A lone phenylalanine on a beta strand marks this site on a bacterial HicB-like antitoxin domain protein, alongside an acidic loop and a glutamate-bearing helix. The binder is a nanobody whose CDR3 loop covers the strands while CDR2 meets the helix.

Target sequence: MLYPAYVHIGDDQHAHGVTIPDFPGCFSAADEWEDLPHMIQEAAEVYFEGEDMPVPAPTPLEQLAANPEYQGGVWLLVDIDLSKLKVKAKRVNITMSENLLHEIDRYAEQYHMTRSGLLAQAADQYIHRKQSA

Starting nanobody: QVQLQESGGGLVQPGGSLRLSCSASGSISSMNILGWYRQALGKQRELVANILSSGFTYYIDSVKGRFTISRDNAKNMVYLQMNSLKPEDTAVYFCNALRLTSSTTPRFDKYWGQGTQVTVSS

Predicted starting complex, target first:
Amino acid sequence: MLYPAYVHIGDDQHAHGVTIPDFPGCFSAADEWEDLPHMIQEAAEVYFEGEDMPVPAPTPLEQLAANPEYQGGVWLLVDIDLSKLKVKAKRVNITMSENLLHEIDRYAEQYHMTRSGLLAQAADQYIHRKQSA
Amino acid sequence: QVQLQESGGGLVQPGGSLRLSCSASGSISSMNILGWYRQALGKQRELVANILSSGFTYYIDSVKGRFTISRDNAKNMVYLQMNSLKPEDTAVYFCNALRLTSSTTPRFDKYWGQGTQVTVSS
């Protein structure tokens, strides 16, 4: 999902500093531009860790850019992987058929996933499946 | 003014281990982002791992499961434990620290160490 990020460009003494206005108090930085996207993703993951609040929808950039409180920086649109937010792992014990478990593990290996990651993704998709209105 | 100094580099055989240390001349408890970068001969410097003040860690794919970053705020130390070393890990390793100094801009001060050589060769 694309979010506006407000960036204060660094110099010889400062890193590139960034905030995401839709996530109040979410700050990140990097020395190199190429590192900034994953640093923003990490900051978002920390910001939502263990939180039950819904992830805010992105505010249109035109609205943010019109706000005179944002001075001296530049705007970027950054892709934040929302599926990685709110991940606070809790150990649980579950029972399932051996055949299904083997299928899960084979699929997870093929697509470079963990067993728990695949199970969580599948459950989330099923729970939030679209219904006809 | 904070100064960073790396140590613990050296020559090691493939499959071996090294522990890099980064000593800070000031408190690292105020550092928002601590990290290790590396630069191989003829290549650009690349991030290896970082650790946020929250304890959240990130690793590039090529070192995931082999390297562990940690911090000791009481001793003002950052560590990189490097296991199962490969020739491709050969590089100069740099310690890096970023500190938020103004939330309204936002602005981060940056600090770099001088680097320590790691060589993985049979």
């Amino acid at each position: 999902m694309l979010y506006p990020a407000y960036v204060h460009i660094g110099d010889d003494q400062h890193a590139h500093g960034v905030t995401i206005p839709d996530f109040p108090g979410c700050f990140s930085a990097a020395d190199e531009w190429e590192d900034l996207p994953h640093m923003i993703q990490e900051a978002a993951e920390v910001y939502f860790e263990g939180e039950d609040m819904p992830v805010p929808a992105p505010t249109p950039l035109e609205q943010l850019a019109a706000n005179p409180e944002y001075q001296g920086g530049v705007w970027l649109l950054v892709d934040i992987d929302l599926s990685k937010l709110k991940v606070k792992a809790k150990r649980v014990n579950i029972t399932m058929s051996e055949n299904l478990l083997h299928e899960i593990d084979r699929y997870a290996e093929q697509y470079h996933m963990t067993r728990s990651g695949l199970l969580a993704q599948a459950a989330d998709q099923y729970i939030h499946r679209k219904q006809s209105a | 003014q904070v100064q960073l100094q790396e140590s613990g580099g050296g020559l090691v055989q493939p499959g071996g281990s090294l522990r890099l240390s980064c000593s800070a001349s000031g408190s690292i408890s105020s550092m928002n982002i601590l990290g290790w970068y590396r630069q191989a001969l003829g290549k650009q410097r690349e991030l290896v791992a970082n650790i946020l003040s929250s304890g959240f860690t990130y690793y590039i794919d090529s070192v995931k499961g082999r390297f562990t970053i940690s911090r000791d705020n009481a001793k003002n130390m950052v560590y990189l434990q490097m296991n199962s070393l490969k020739p491709e890990d050969t590089a100069v390793y740099f310690c890096n620290a970023l500190r938020l100094t103004s939330s309204t801009t936002p602005r981060f001060d940056k600090y770099w160490g001088q680097g320590t050589q790691v060589t993985v060769s049979s």

All structures and outcomes here are computed predictions, with nothing measured at the bench. Numbering runs sequentially along each chain rather than by an antibody scheme, and residues are the binder's unless marked as the target's. Each step edits the baseline, the best design so far, and only improvements carry forward.

## Step 1

Q: What comes of histidine in place of both Tyr58 and Arg107?

A: Predicted binding is reduced. In CDR2, His58 keeps its packing and adds a hydrogen bond to target Glu42. In CDR3, His107 still touches target His8 but loses arginine's hydrogen bond there and its contact with target His14, which may outweigh the gain.

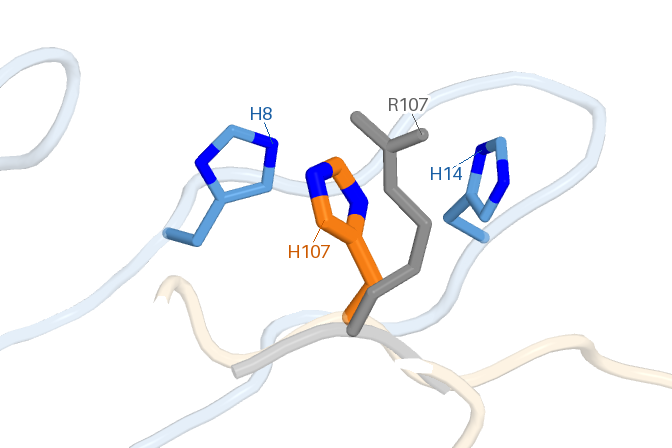
Histidine (orange) in place of Arg107 (gray, overlaid on the new pose), with target His8 and His14 (blue). Here and below, any dashes link polar atoms that lie close in one sampled model; the description keeps to bonds found in a majority of the models.

## Step 2

Q: How about tryptophan in place of Leu100 and tyrosine in place of Ser103?

A: The pair is predicted to be very harmful. Both original CDR3 residues rest against target Phe27, and the variant has no reliable pose. Two bulky rings may crowd this spot.

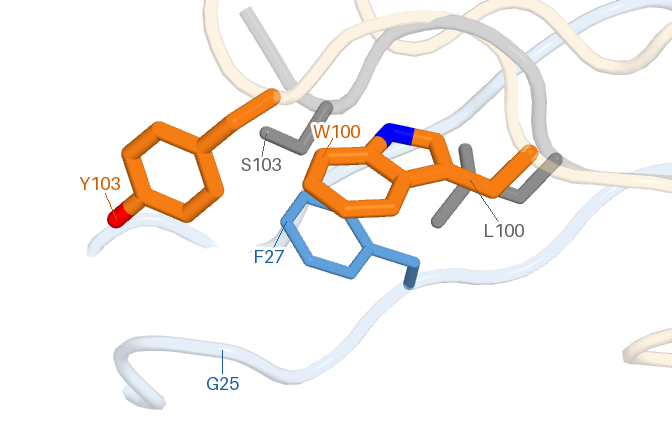
Trp100 and Tyr103, with target Gly25 and Phe27.

## Step 3

Q: What follows from arginine in place of Phe56 and glycine in place of Pro106?

A: Predicted binding is essentially unchanged. In CDR2, Arg56 leaves target Val46 but forms a salt bridge with target Glu45. Gly106 only grazes proline's seat on target Gly17, Val18, Thr19 and Phe27. Gain and loss may cancel.

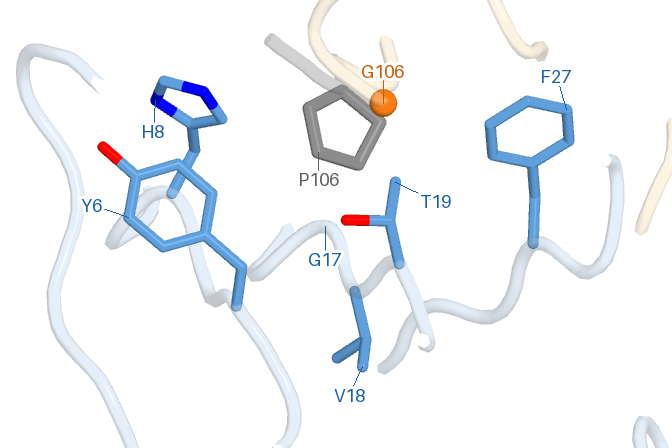
Glycine in place of Pro106, with target Gly17, Val18, Thr19 and Phe27.

## Step 4

Q: And tyrosine in place of Leu52, with asparagine in place of Pro106?

A: These edits are predicted to be harmless, with no real gain. Tyr52 adds a hydrogen bond to target Glu42, and Asn106 bonds to target Thr19 and the Val18 backbone. Losses elsewhere, including Asn96's bond to target Asp31, may offset them.

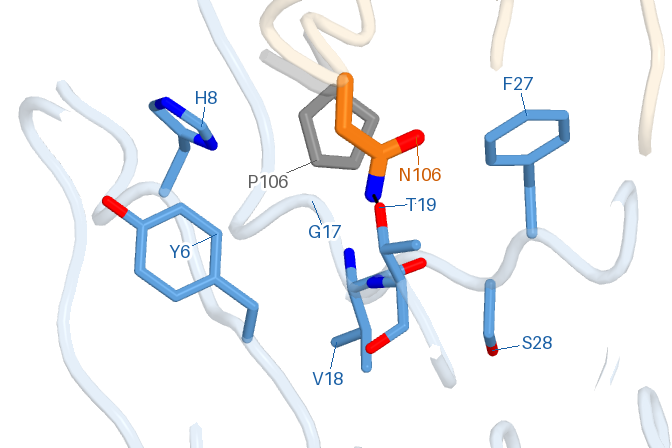
Asparagine in place of Pro106, with target Val18, Thr19 and Phe27.

## Step 5

Q: What about lysine in place of Phe56, arginine in place of Leu98, alanine in place of Ser103 and tyrosine in place of Phe108?

A: This is a far poorer predicted binder, with no dependable pose. Leu98 and Phe108 normally cover target Ala29 and its small neighbours, where burying a charge or hydroxyl could be costly.

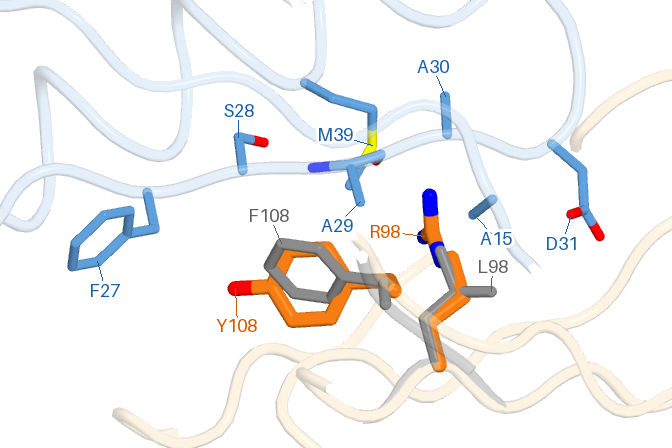
Arg98 and Tyr108 overlaid on the baseline pose, with target Ala15 and Ala29.

## Step 6

Q: What results from phenylalanine in place of Met31, arginine in place of Phe56, glutamine in place of Leu98 and threonine in place of Ser103?

A: Predicted binding is improved, and all four edits enter the baseline. Where phenylalanine only lies against target Glu42 and Glu45, Arg56 forms salt bridges, plausibly a better match for an acidic helix. Gln98 keeps target Ala15 but loses Ala29, Thr103 stays on target Phe27, and position 31 in CDR1 makes no lasting contact either way. No edit can take sole credit.

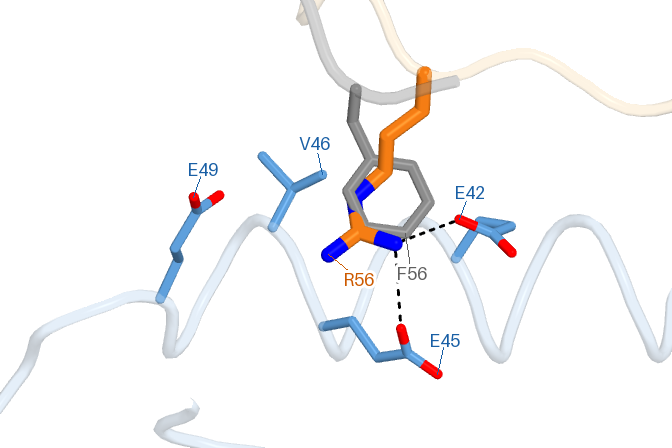
Arginine in place of Phe56, with target Glu42, Glu45 and Val46.

## Step 7

Q: How does tryptophan in place of Leu100 fare with aspartate in place of Pro106?

A: Predicted binding is sharply reduced, and the pose is uncertain. Both original residues touch target Phe27. Tryptophan may again be too large, while aspartate brings a charge that is hard to bury.

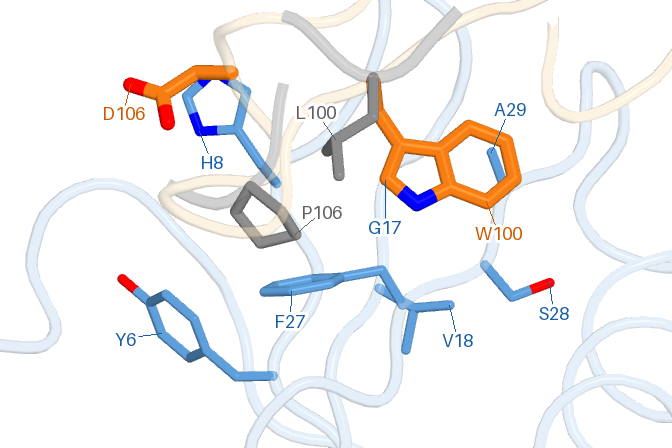
Trp100 and Asp106 overlaid on the baseline pose, with target Gly17, Val18 and Phe27.

## Step 8

Q: What of valine in place of Ile33 and tyrosine in place of Arg56?

A: Together they are predicted to be very harmful. In the baseline, CDR1's Ile33 spans target Ala29 and Met39, and Arg56 pairs with the target glutamates. Valine may fall short, but no trustworthy pose confirms this.

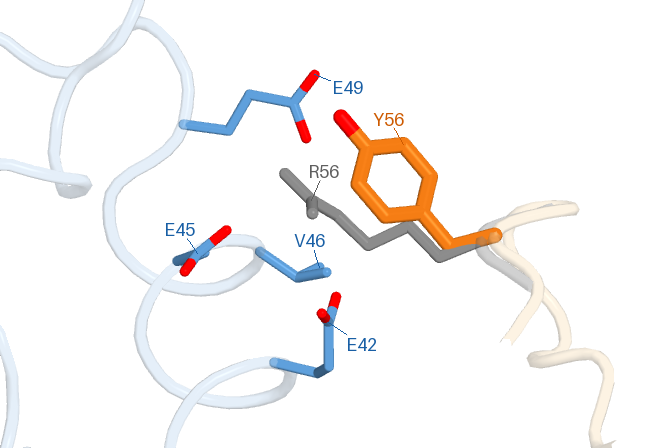
Tyr56 overlaid on the baseline pose, with target Glu42 and Glu45.

## Step 9

Q: What happens with leucine in place of Ile33, histidine in place of Arg56, lysine in place of Tyr58 and glutamate in place of Asp109?

A: The result is a much poorer predicted binder. The edits span all three CDRs, including Tyr58's contact with target His38 and Asp109's hydrogen bond to target His14. Without a settled pose, the cause stays open.

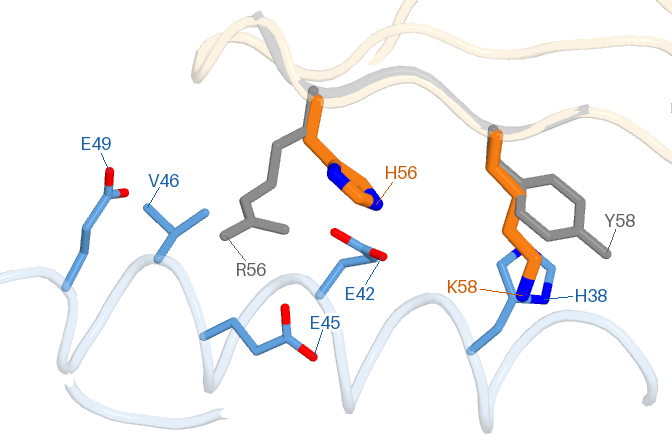
His56 and Lys58 overlaid on the baseline pose, with target His38, Glu42 and Glu45.

## Step 10

Q: And leucine in place of each of Ile33, Thr105 and Asp109, plus asparagine in place of Arg56?

A: Predicted binding is greatly reduced, and no clear pose emerges. Leucine cannot reproduce Asp109's side-chain bonding near target His14, and may fit poorly where Thr105 meets target His8.

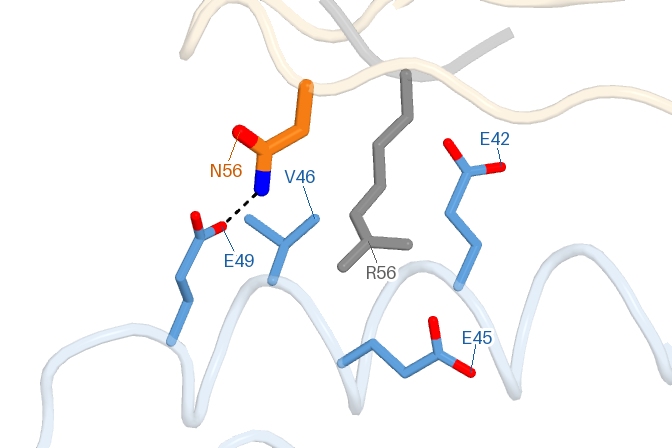
Asparagine in place of Arg56, with target Glu42 and Glu45.

## Step 11

Q: What comes of lysine in place of Arg56, leucine in place of Gln98, glycine in place of Thr103 and tryptophan in place of Phe108?

A: The set is predicted to be very harmful. Leu98 regains target Ala29 and Trp108 keeps phenylalanine's contacts, but Lys56 makes no salt bridges and Gly103 leaves target Phe27. Pro106 also lifts off target Gly17, Val18 and Thr19, perhaps displaced by the larger ring.

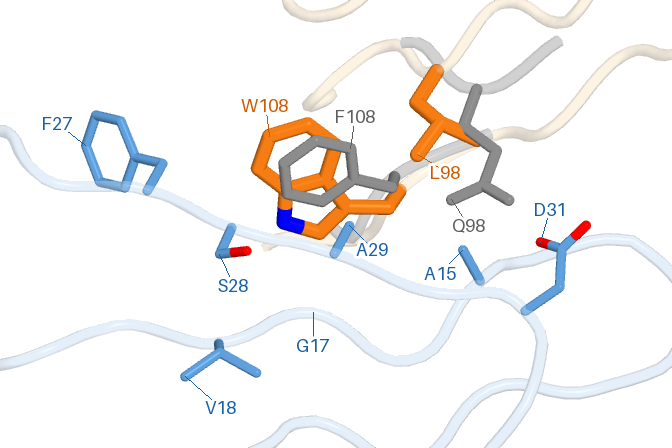
Leu98 and Trp108, with target Ala15, Phe27 and Ala29.

## Step 12

Q: How about valine in place of Ile33, arginine in place of Tyr58, leucine in place of Phe108 and serine in place of Asp109?

A: This is a far poorer predicted binder that cannot be placed reliably. Phe108 lies across target Gly17, Phe27, Ser28 and Ala29. Leucine may cover that surface less well, though any of the edits could contribute.

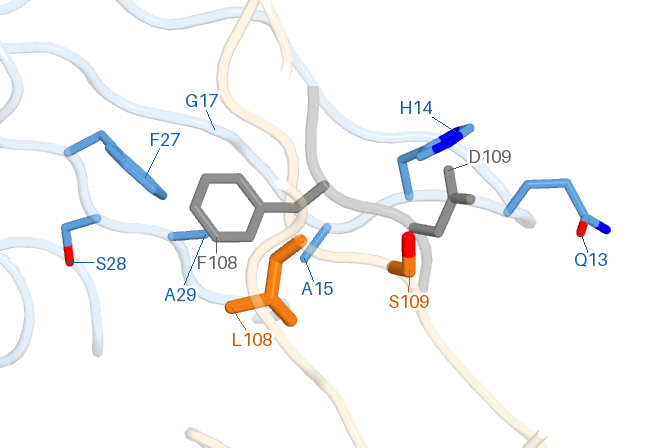
Leu108 and Ser109, with target His14, Phe27 and Ala29.

## Step 13

Q: What follows from glycine in place of Arg107 and serine in place of Phe108?

A: Predicted binding is steeply reduced, leaving the pose unresolved. Arg107's side chain by target His14 is gone, as is the ring over the target strands. Glycine may also loosen the loop.

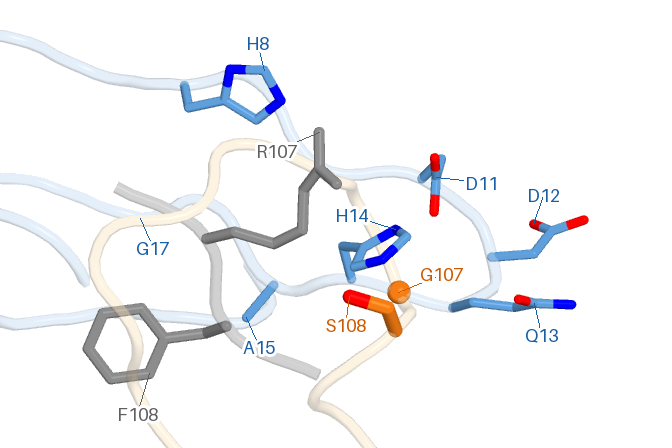
Gly107 and Ser108 overlaid on the baseline pose, with target His14, Ala15 and Gly17.

## Step 14

Q: What of serine in place of Tyr58, alanine in place of Pro106, tyrosine in place of Asp109 and glycine in place of Lys110?

A: They are predicted to be very harmful, yielding no credible pose. Lys110 normally bonds to the target backbone at Asp11 and Gln13 and pairs with target Asp31. Losing that cation beside acidic loops is one plausible cause.

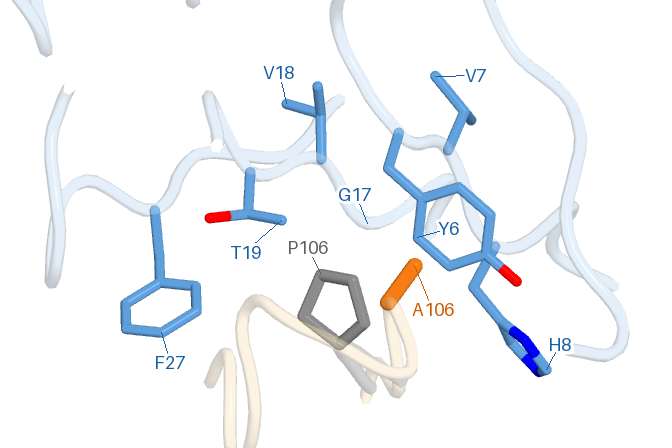
Ala106 overlaid on the baseline pose, with target Gly17, Val18 and Phe27.

## Step 15

Q: What happens with glycine in place of both Arg56 and Pro106, phenylalanine in place of Arg107 and valine in place of Asp109?

A: The variant is a much poorer predicted binder, its placement doubtful. Gly106 is tolerated in step 3, so suspicion leans toward the two polar partners of target His14 turning hydrophobic.

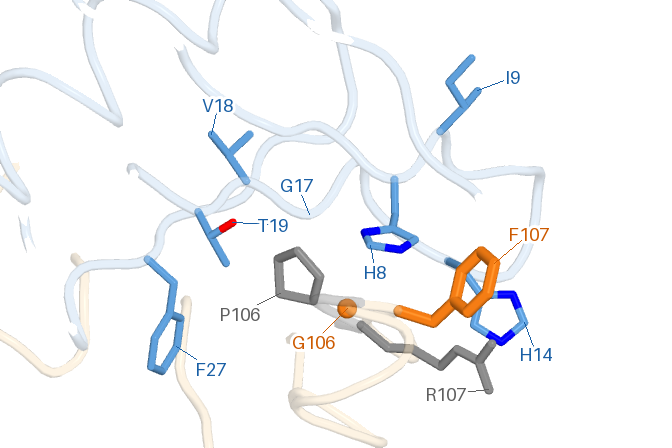
Gly106 and Phe107, with target His8, His14 and Phe27.

## Step 16

Q: And serine in place of Arg56, with glutamate in place of Arg107?

A: The pair is predicted to be helpful and joins the baseline. Ser56 trades the salt bridges for a hydrogen bond to target Glu42, while Asn50 regains target Met39 and Leu52 packs against target Glu42. Glu107 adds a hydrogen bond to target His14, which arginine only touches. Either edit may drive the gain, but those salt bridges appear dispensable.

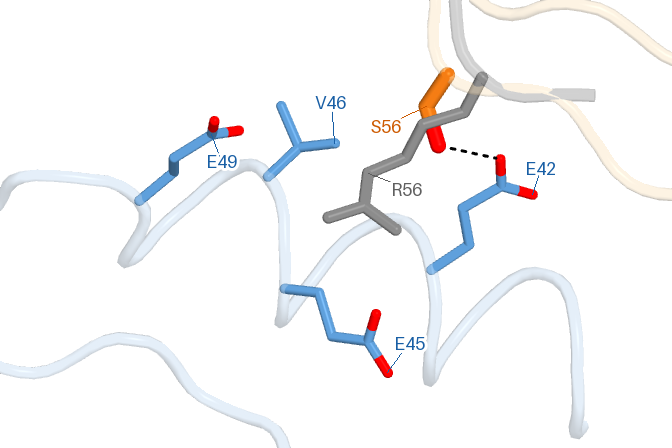
Serine in place of Arg56, with target Glu42 and Glu45.

## Step 17

Q: What results from isoleucine in place of Leu52 and alanine in place of Thr105?

A: Predicted binding is greatly reduced. Ala105 still meets target His8, but Ile52 only brushes target Glu42, perhaps because it branches closer to the backbone. These small shifts do not fully explain so large a drop.

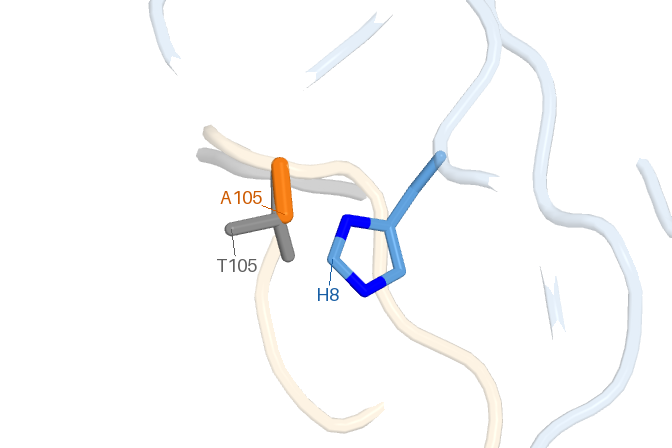
Alanine in place of Thr105, with target His8.

## What the target wants

The best design comes from step 16 and is a far better predicted binder than the start, with a confidently modelled interface. It carries Phe31, Ser56, Gln98, Thr103 and Glu107.

Final nanobody: QVQLQESGGGLVQPGGSLRLSCSASGSISSFNILGWYRQALGKQRELVANILSSGSTYYIDSVKGRFTISRDNAKNMVYLQMNSLKPEDTAVYFCNAQRLTSTTTPEFDKYWGQGTQVTVSS

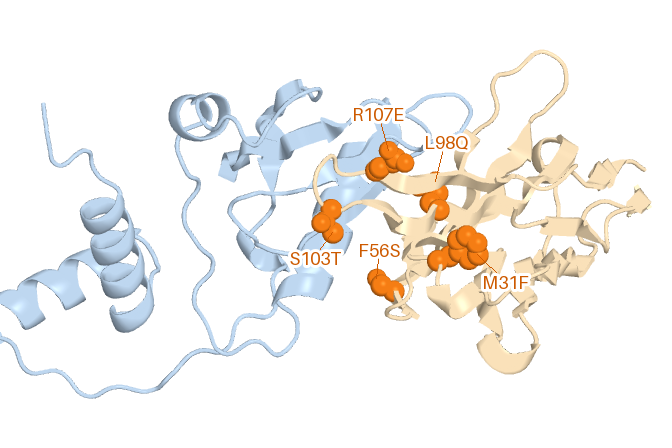
The final complex, with the target pale blue, the binder pale orange and side chains changed from the start as orange spheres.

The predictions favor a CDR3 that covers the target strands with Phe108 and Pro106, with Leu100 and a small residue at 103 against target Phe27. They favor hydrogen-bonding carboxylates at 107 and 109 for target His14, and Lys110 for target Asp31 and the nearby loop backbone. Along the target helix, they favor Ile33 on target Met39, Tyr58 on target His38, and Leu52 with a polar residue such as Ser56 at target Glu42.

They disfavor designs with tryptophan at 100, hydrophobic residues at 109, or replacements for Ile33, Phe108 or Lys110. Every such edit comes bundled with others, so these warnings are inferences about which positions matter most.